# Fitting an antibody to a charged helical surface

How can an antibody grip helices on which charged side chains lie among nonpolar ones? Covering the nonpolar groups releases water, but burying a charge is costly without a suitable partner. The target here is a DUF4810 domain-containing protein from Gammaproteobacteria, and the binder is an antibody Fv.

Target sequence: MKRITLIALAISTLSGCVNVSESGYYWGDYSHSYYSYLQEPSKENISEHYEVLMSIVETSDIEKLKVPAGIYAELGYMHSKKGEYDAAIAFYNKEIELYPESTVLIGTLIKQLKEQTPTNQVTETNEQQS

Starting binder: VH: EVQLQESGAELMKPGASVKISCKATGYPSTQHRAEWIKQRPGHSLEWIGEILLFFDIPYYNEKVKGKVTFTADASSNTAYMQLSSLTSEDSAVYYCARRLLRDPYWGQGTTLTVSS VL: DIELTQSPATLSVTPGDSVSLSCRASQSINKQRHWYQQKSHESPRLLIKYATILDSGIPSRFSGSGSGTDFTLSINSVETEDFGVYFCQQYLYRSNTFGGGTKLDIK

Here is the predicted structure of the unmutated complex.
Amino acid sequence: MKRITLIALAISTLSGCVNVSESGYYWGDYSHSYYSYLQEPSKENISEHYEVLMSIVETSDIEKLKVPAGIYAELGYMHSKKGEYDAAIAFYNKEIELYPESTVLIGTLIKQLKEQTPTNQVTETNEQQS
Amino acid sequence: EVQLQESGAELMKPGASVKISCKATGYPSTQHRAEWIKQRPGHSLEWIGEILLFFDIPYYNEKVKGKVTFTADASSNTAYMQLSSLTSEDSAVYYCARRLLRDPYWGQGTTLTVSS
Amino acid sequence: DIELTQSPATLSVTPGDSVSLSCRASQSINKQRHWYQQKSHESPRLLIKYATILDSGIPSRFSGSGSGTDFTLSINSVETEDFGVYFCQQYLYRSNTFGGGTKLDIK
Repeated sequence: MKRITLIALAISTLSGCVNVSESGYYWGDYSHSYYSYLQEPSKENISEHYEVLMSIVETSDIEKLKVPAGIYAELGYMHSKKGEYDAAIAFYNKEIELYPESTVLIGTLIKQLKEQTPTNQVTETNEQQS
Repeated sequence: EVQLQESGAELMKPGASVKISCKATGYPSTQHRAEWIKQRPGHSLEWIGEILLFFDIPYYNEKVKGKVTFTADASSNTAYMQLSSLTSEDSAVYYCARRLLRDPYWGQGTTLTVSS
Repeated sequence: DIELTQSPATLSVTPGDSVSLSCRASQSINKQRHWYQQKSHESPRLLIKYATILDSGIPSRFSGSGSGTDFTLSINSVETEDFGVYFCQQYLYRSNTFGGGTKLDIK
């Protein structure tokens, strides 16, 4: 396995350094942006936190790391608060795919969003829901 | 495949305003960030800023505050940049860019010429 | 703010030569270092993404290397189609920085 070790070393020397937690996750600036967002959800703090969440997703993909639990769920929640239900459900589904143990909780959030879709109210009274 | 189409070339007089558009197709519904980059003839690329389309939250490079305004129409996946009080220093090619997880995608550029 | 310094500003070579273009960052944040080629009157073309990965359709004579603050674009056996200006980029949220460029000219 000496050849595998050399390949891994070469890859790490050609790439920029990223900080990875002891559990093998990339968190970037999550702690700072999350705290700021919770303390004051200003436009600036929302934008910063959203970009940090997306950076975690992008960097994890590049580094072939698993996206931390909750990251996709937070992205889904932020879109749901803006009424972007299709985007919210897409992110929630990514969370369930990656962390099946979250299916009951996240599935409930998805159901709530689908019940808020205006077309379902009319369809249920007169036609089959497609 | 992601495709970015910018509005066409503009010839403007000093003091006027102009609005440049950037429409994306083939773009996943979960990624609605647009960036703007300026390039004057013979100069390097200069990042102007970005907008989160579905939050309608712009962020500007400090050097361009007061010159540019970003807006967006998330339903049509279109970003807009308005430049005000045009001068000859605003003559440049303006690129929009969208970033998916791995691939930055660039529009074809909009040439803005400001002359008397 | 992150600053990118590219050197040399101009590099004159004959087709068939091998060259290296340098990009130095004032600090290193992550792997989001990209190299672009721009020919006259065209938009930038992505060559190398994440410091070392060739974009789709880019010839294998191009390669990227480096770590920390120092990054290099290498071209083995330059072809006439390779002449133009090369930019490095470092991306982070709210911070998107380009180098000043290196012009690759025919000698």

All structures and effects on binding described here come from computation, not experiment.

Numbering is sequential along each chain. Binder residues are marked heavy or light, and unmarked residues belong to the target. Each mutant is compared with the parent sequence, the best design up to that point.

## The CDR3 loops and their neighbours

Heavy Arg102 forms a salt bridge with Asp61, while light Arg94 packs against Glu48 and hydrogen-bonds to the Glu44 backbone. How would you rate heavy p.Arg102Lys + light p.Arg94His as a modification to binding?

Prediction: Harmful, most likely. No reliable pose emerges. Shorter side chains may reach these acidic partners less well, but neither change is tested alone.

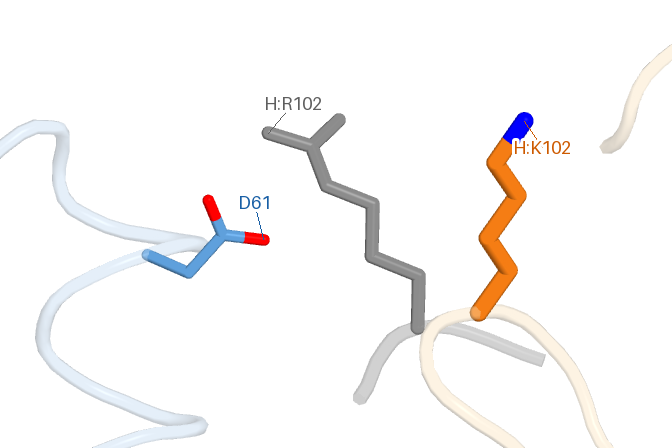
Heavy p.Arg102Lys near Asp61, laid onto the parent's pose, with the old side chain gray, the new one orange and target residues blue. Dashes in these pictures mark polar contacts in a single prediction; the description keeps to bonds found in a majority of the models.

Heavy Leu101 grazes Val57 and Glu58, light Lys31 pairs with Glu63, and light Tyr93 rests on Glu51 and Val52. Weaker or stronger: the binder with heavy p.Leu101Phe + light p.Lys31Tyr + light p.Tyr93Asp?

Prediction: Weaker. The model cannot place this mutant with confidence. Removing a salt bridge and bringing aspartate near Glu51 are both plausible costs.

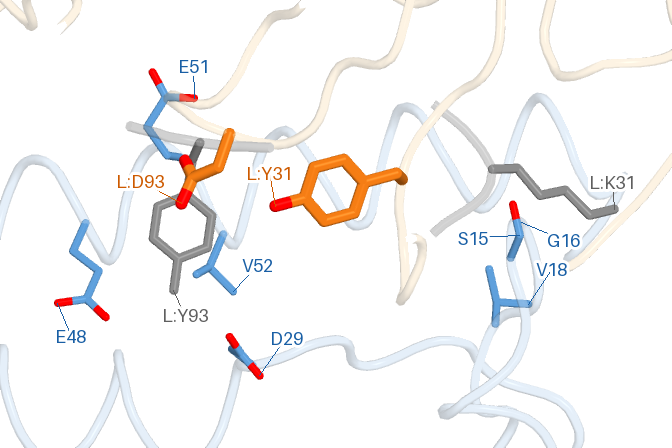
Light p.Tyr93Asp + light p.Lys31Tyr, with target residues including Asp29, Glu48, Glu51 and Val52.

## Around Tyr50 and the central helix

Heavy Leu52 contacts Ser47 and Tyr50, and heavy Phe54 contacts Tyr50, His79 and Glu84. What effect does heavy p.Leu52Val + heavy p.Phe54Ile have on target recognition?

Prediction: Recognition looks essentially the same. Heavy Val52 meets Tyr50 and Glu51, heavy Ile54 keeps the ring's partners, and heavy Arg33 gains a salt bridge to Glu58. An aromatic ring seems dispensable at heavy 54.

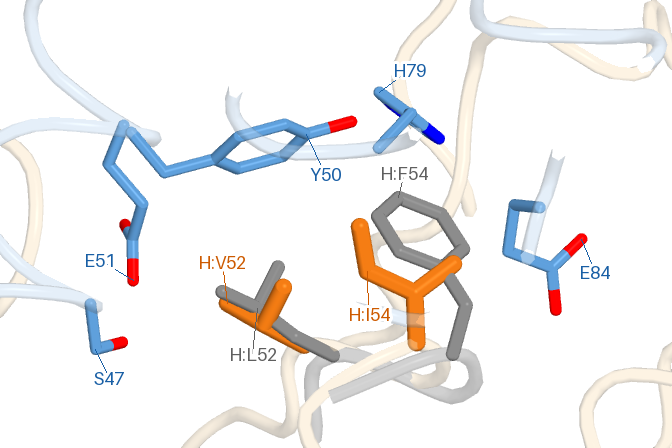
Heavy p.Phe54Ile + heavy p.Leu52Val beside Ser47, Tyr50, Glu51, His79 and Glu84.

Heavy Gln31 brushes Met54, heavy Phe54 lies against Tyr50, His79 and Glu84, and heavy Leu101 skims Val57 and Glu58. Verdict on heavy p.Gln31Ile + heavy p.Phe54Leu + heavy p.Leu101Ile?

Prediction: Beneficial, and this becomes the parent sequence. In a shifted pose, heavy Leu54 adds Lys82, heavy Ile101 packs against Met54 and Val57, and heavy Ile31 has no stable contact. Heavy Phe55 gains a backbone hydrogen bond to Lys43, while heavy Thr30 leaves Phe91. Better nonpolar fit may explain the gain, though no single change can claim it.

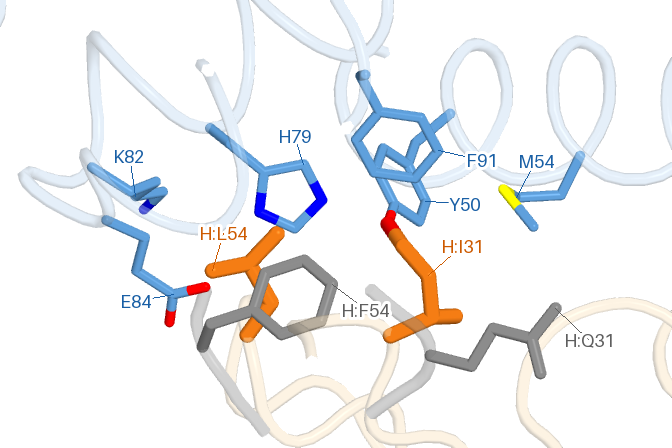
Heavy p.Phe54Leu + heavy p.Gln31Ile, with Tyr50, Met54, His79, Lys82, Glu84 and Phe91.

Light Tyr91 has no lasting contact with the target. How would you rate light p.Tyr91Asp?

Prediction: Neutral, most likely. The pose shifts, but the aspartate also stays clear of the target, which may be why its charge is tolerated.

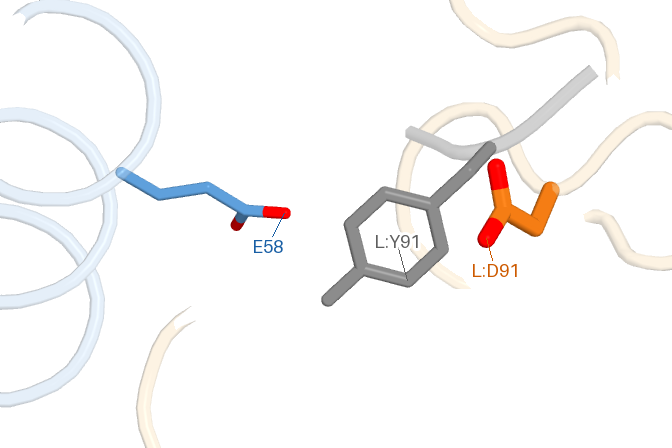
Light p.Tyr91Asp, shown with Glu58.

Heavy Ile31 has no regular partner, heavy Leu54 sits among Tyr50, His79, Lys82 and Glu84, and heavy Arg102 pairs with Asp61. Weaker or stronger with heavy p.Ile31Val + heavy p.Leu54Pro + heavy p.Arg102Lys?

Prediction: Weaker. Heavy Lys102 preserves the salt bridge and heavy Val31 remains unengaged, but heavy Pro54 reaches only His79. The pose shifts, and heavy Phe55 loses its bond to Lys43. Proline's short reach and rigid backbone are likely suspects.

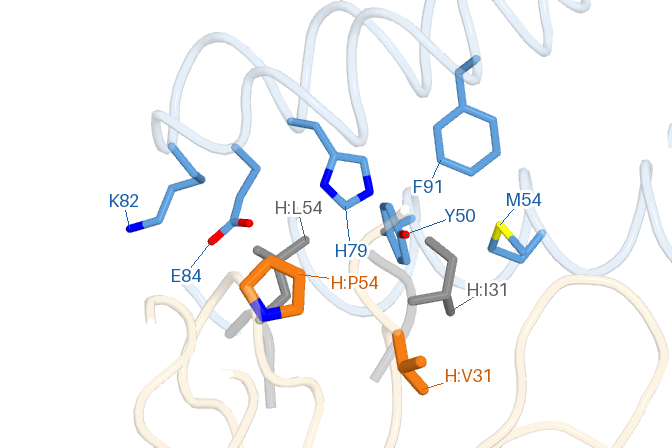
Heavy p.Leu54Pro + heavy p.Ile31Val, with target residues including Tyr50, His79, Lys82 and Glu84.

Heavy Arg33 pairs with Glu51, and light Tyr93 hydrogen-bonds to Ser55. Heavy Phe55 covers Ile46, Ser47, Tyr50 and Lys82, its backbone bonding to Lys43. How does heavy p.Arg33Gly + heavy p.Phe55Asp + light p.Tyr93Ile affect recognition?

Prediction: Recognition suffers badly. No dependable pose remains. Giving up a salt bridge and a hydrogen-bonding group while putting charge on a largely nonpolar patch probably costs too much.

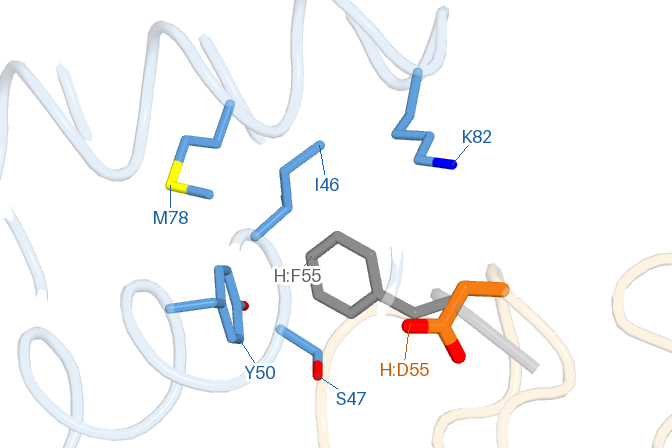
Heavy p.Phe55Asp laid onto the parent's pose, beside Ile46, Ser47, Tyr50, Met78 and Lys82.

Heavy Leu54 nestles against Tyr50, His79, Lys82 and Glu84, whereas light Ser28 makes no consistent contact. Verdict on heavy p.Leu54Tyr + light p.Ser28Val?

Prediction: Strongly detrimental. The placement becomes uncertain. Since phenylalanine fits at heavy 54 in the starting design, tyrosine's extra hydroxyl may be the difficulty, although the light change could contribute.

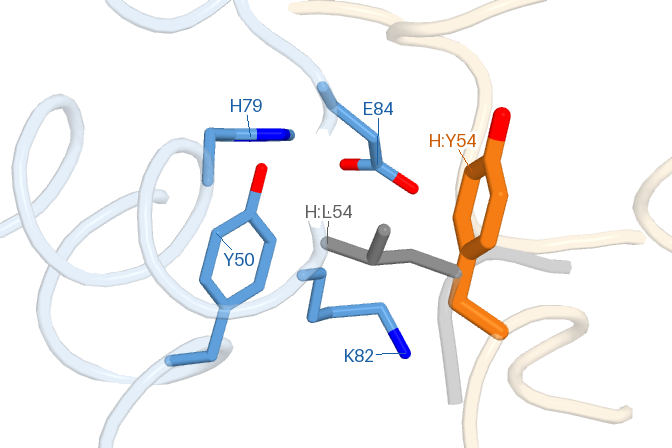
Heavy p.Leu54Tyr among Tyr50, His79, Lys82 and Glu84.

Heavy Thr30 grazes His79 and Glu84, heavy Ile57 leans on Lys43, and heavy Ile101 covers Met54 and Val57. How would you rate heavy p.Thr30Ile + heavy p.Ile57Glu + heavy p.Ile101Gln?

Prediction: Very harmful, most likely. No convincing pose is found. Two nonpolar packing residues turn polar, which may cost more than glutamate could recover near Lys43.

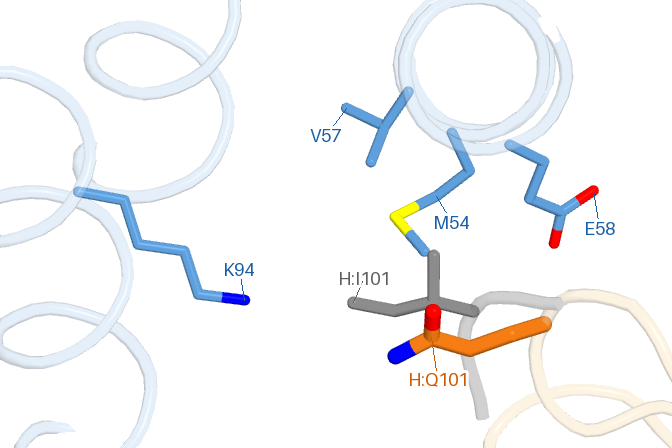
Heavy p.Ile101Gln, with Met54, Val57, Glu58 and Lys94.

## The light-chain rim and heavy CDR2

Light Ser28 lacks a steady partner. Weaker or stronger with light p.Ser28Thr?

Prediction: Neither. Threonine finds no partner either, so its extra methyl group probably matters little.

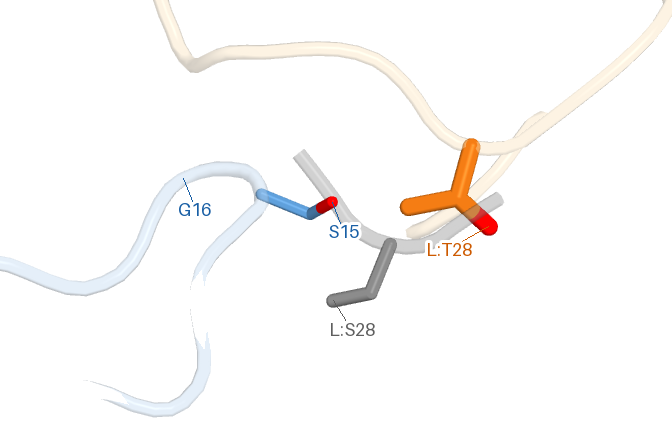
Light p.Ser28Thr, shown with Ser15 and Gly16.

Heavy Phe55 bonds to Lys43 through its backbone and covers Ile46, Ser47, Tyr50 and Lys82. Light Asn30 brushes Gly16 and Cys17, and light Arg94 brushes Glu48. What does heavy p.Phe55Glu + light p.Asn30Phe + light p.Arg94Tyr do to recognition?

Prediction: Recognition looks about as good, but the pose is different. Heavy Glu55 meets Ala90, light Phe30 makes a backbone hydrogen bond with Glu44, and light Tyr94 packs against Lys82 and Glu84, hydrogen-bonding to the latter. The tie therefore does not show that glutamate suits the original patch. The parent sequence stays.

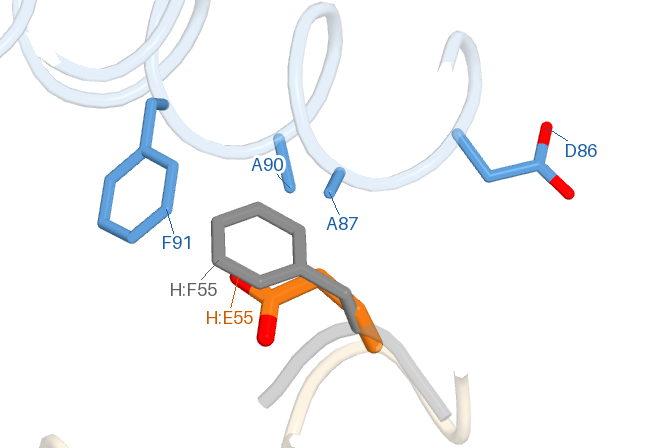
Heavy p.Phe55Glu with Asp86, Ala87, Ala90 and Phe91, the old binder laid onto the new pose.

Heavy Leu52 now sits just within reach of Ser47 and Glu51. Verdict on heavy p.Leu52Ile?

Prediction: Detrimental. This lone change leaves no trustworthy pose. Such faint contacts do not explain it, and branching near the backbone is an incomplete answer, since valine is tolerated in an earlier double mutant.

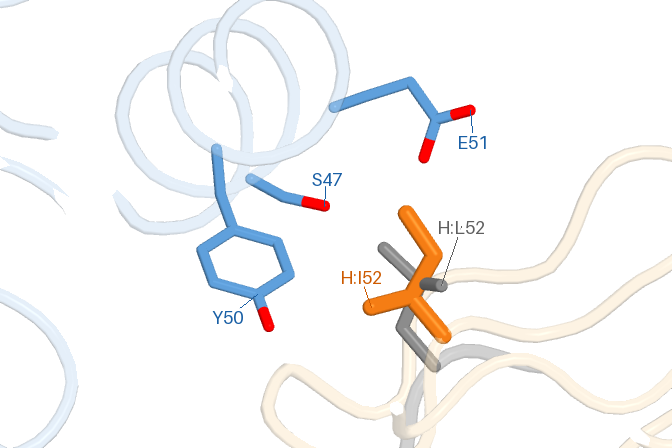
Heavy p.Leu52Ile near Ser47, Tyr50 and Glu51.

Heavy Pro28 has no persistent contact, and heavy Ile57 rests on Lys43. How would you rate heavy p.Pro28Asn + heavy p.Ile57Val?

Prediction: Beneficial, most likely, and both changes enter the parent sequence. The pose shifts, with heavy Val57 meeting Lys43 and Ser47 and heavy Phe55 losing its backbone bond. Heavy Asn28 stays off the target. Valine may settle better against the helix, or replacing proline may relax CDR1.

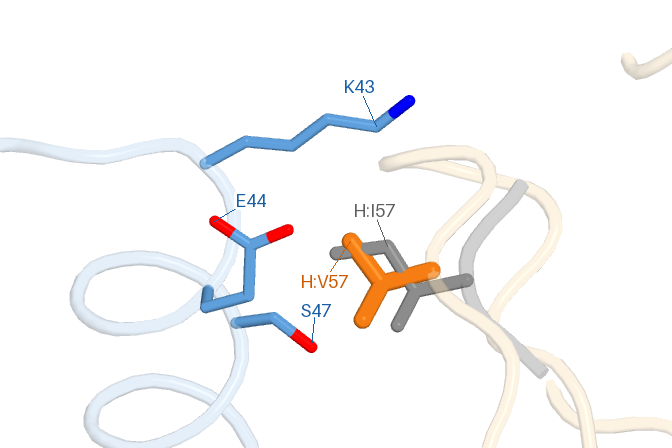
Heavy p.Ile57Val beside Lys43, Glu44 and Ser47.

## Heavy CDR3 and the light loops

Heavy Pro104 makes no steady contact with the target. Weaker or stronger with heavy p.Pro104Tyr?

Prediction: Stronger, so this becomes the parent sequence. The tyrosine also stays away from the target, but light Tyr93 gains a hydrogen bond to Asp29. The benefit is presumably indirect, perhaps through loop shape or the pairing of the two chains.

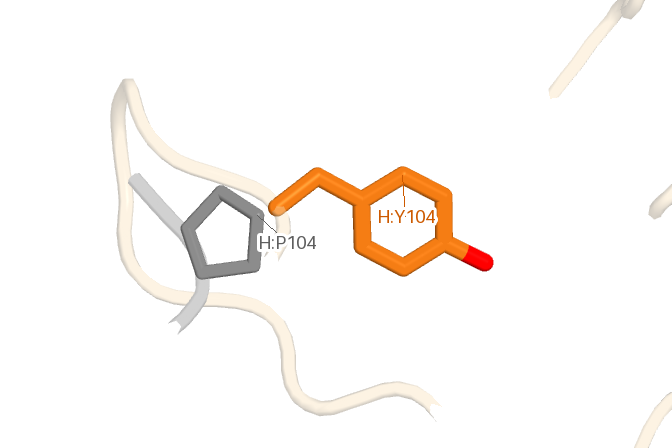
Heavy p.Pro104Tyr, with no target residue close enough to draw.

Light Asn30 only skims Tyr26. How does light p.Asn30Gly affect recognition?

Prediction: Recognition suffers. The glycine grazes Cys17, Val18 and Glu63. Light Tyr93 loses Asp29, light Arg94 loses Glu48, and heavy Arg102 nears the like-charged Lys64. A more flexible loop may unsettle the interface, outweighing a new backbone hydrogen bond between heavy Ile101 and Glu58.

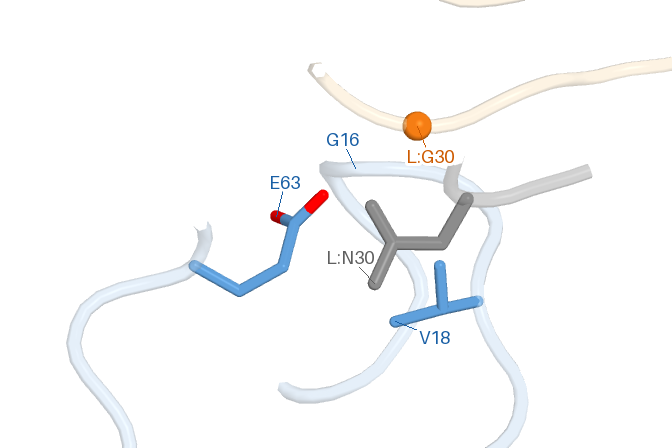
Light p.Asn30Gly with Gly16, Val18 and Glu63, the old binder laid onto the new pose.

Heavy His32 brushes Tyr50, His79 and Glu84. Light Tyr93 hydrogen-bonds to Asp29 and lies across Glu51, Val52 and Ser55. Verdict on heavy p.His32Tyr + light p.Tyr93Gln?

Prediction: Detrimental. Heavy Tyr32 packs against Tyr50 and heavy Ile101 against Met54, but light Gln93 keeps only Glu51. Losing the broad ring and its hydroxyl probably outweighs those gains.

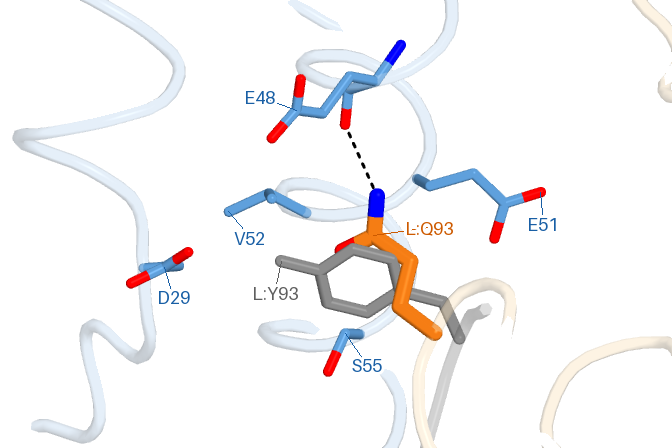
Light p.Tyr93Gln, with Asp29, Glu48, Glu51, Val52 and Ser55.

Heavy Arg99 and heavy Arg102 form salt bridges with Glu58 and Asp61 respectively, while light Ile29 has no stable contact. How would you rate heavy p.Arg99Ser + heavy p.Arg102Ile + light p.Ile29Ser?

Prediction: Harmful, most likely. Neither serine engages the target. Heavy Ile102 packs against Ile62 and light Gln32 hydrogen-bonds to Glu58, but these seem poor compensation for two salt bridges.

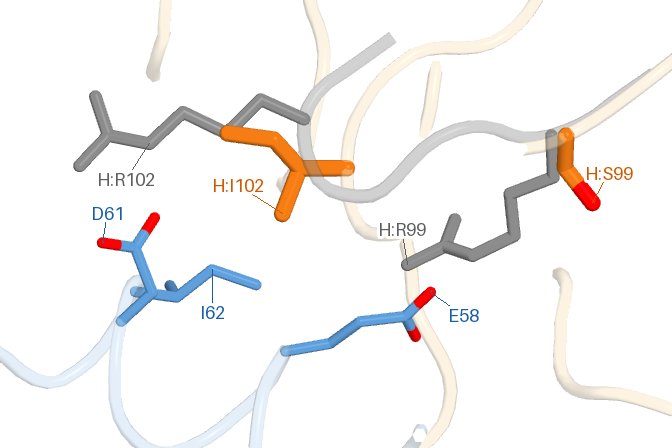
Heavy p.Arg102Ile + heavy p.Arg99Ser near Glu58, Asp61 and Ile62.

## The whole interface

The best design carries p.Pro28Asn + p.Gln31Ile + p.Phe54Leu + p.Ile57Val + p.Leu101Ile + p.Pro104Tyr, all in the heavy chain. Its predicted binding is far better than that of the starting design, and its modelled interface is moderately confident.

Final binder: VH: EVQLQESGAELMKPGASVKISCKATGYNSTIHRAEWIKQRPGHSLEWIGEILLLFDVPYYNEKVKGKVTFTADASSNTAYMQLSSLTSEDSAVYYCARRLIRDYYWGQGTTLTVSS VL: DIELTQSPATLSVTPGDSVSLSCRASQSINKQRHWYQQKSHESPRLLIKYATILDSGIPSRFSGSGSGTDFTLSINSVETEDFGVYFCQQYLYRSNTFGGGTKLDIK

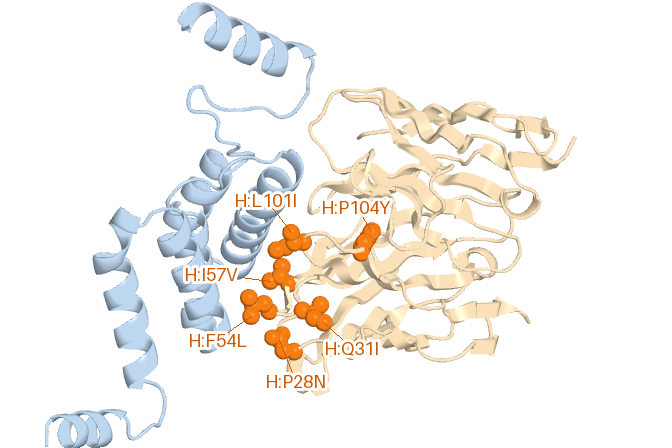
The final complex, with the target pale blue, the binder pale orange and the side chains that differ from the start as orange spheres.

The predictions favor nonpolar side chains along the target's helices: heavy Leu52, Leu54 and Phe55 around Tyr50, heavy Val57 against Lys43, Glu44 and Ser47, and heavy Ile101 beside Glu58. They favor positive partners for the acids, with heavy Arg33, Arg99 and Arg102 meeting Glu51, Glu58 and Asp61. Light Tyr93 supplies both a packing surface and a hydrogen bond to Asp29, light Arg94 rests on Glu48, and light Gln32 and light Tyr50 cover Ile62. Away from the target, they favor tyrosine over proline at heavy 104.

Changes tested alone argue against isoleucine at heavy 52 and glycine at light 30. With less certainty, because the changes come in groups, the predictions also discourage proline or tyrosine at heavy 54, polar replacements at heavy 55, 57 and 101, and giving up light Tyr93 or the arginines that face the target's acids.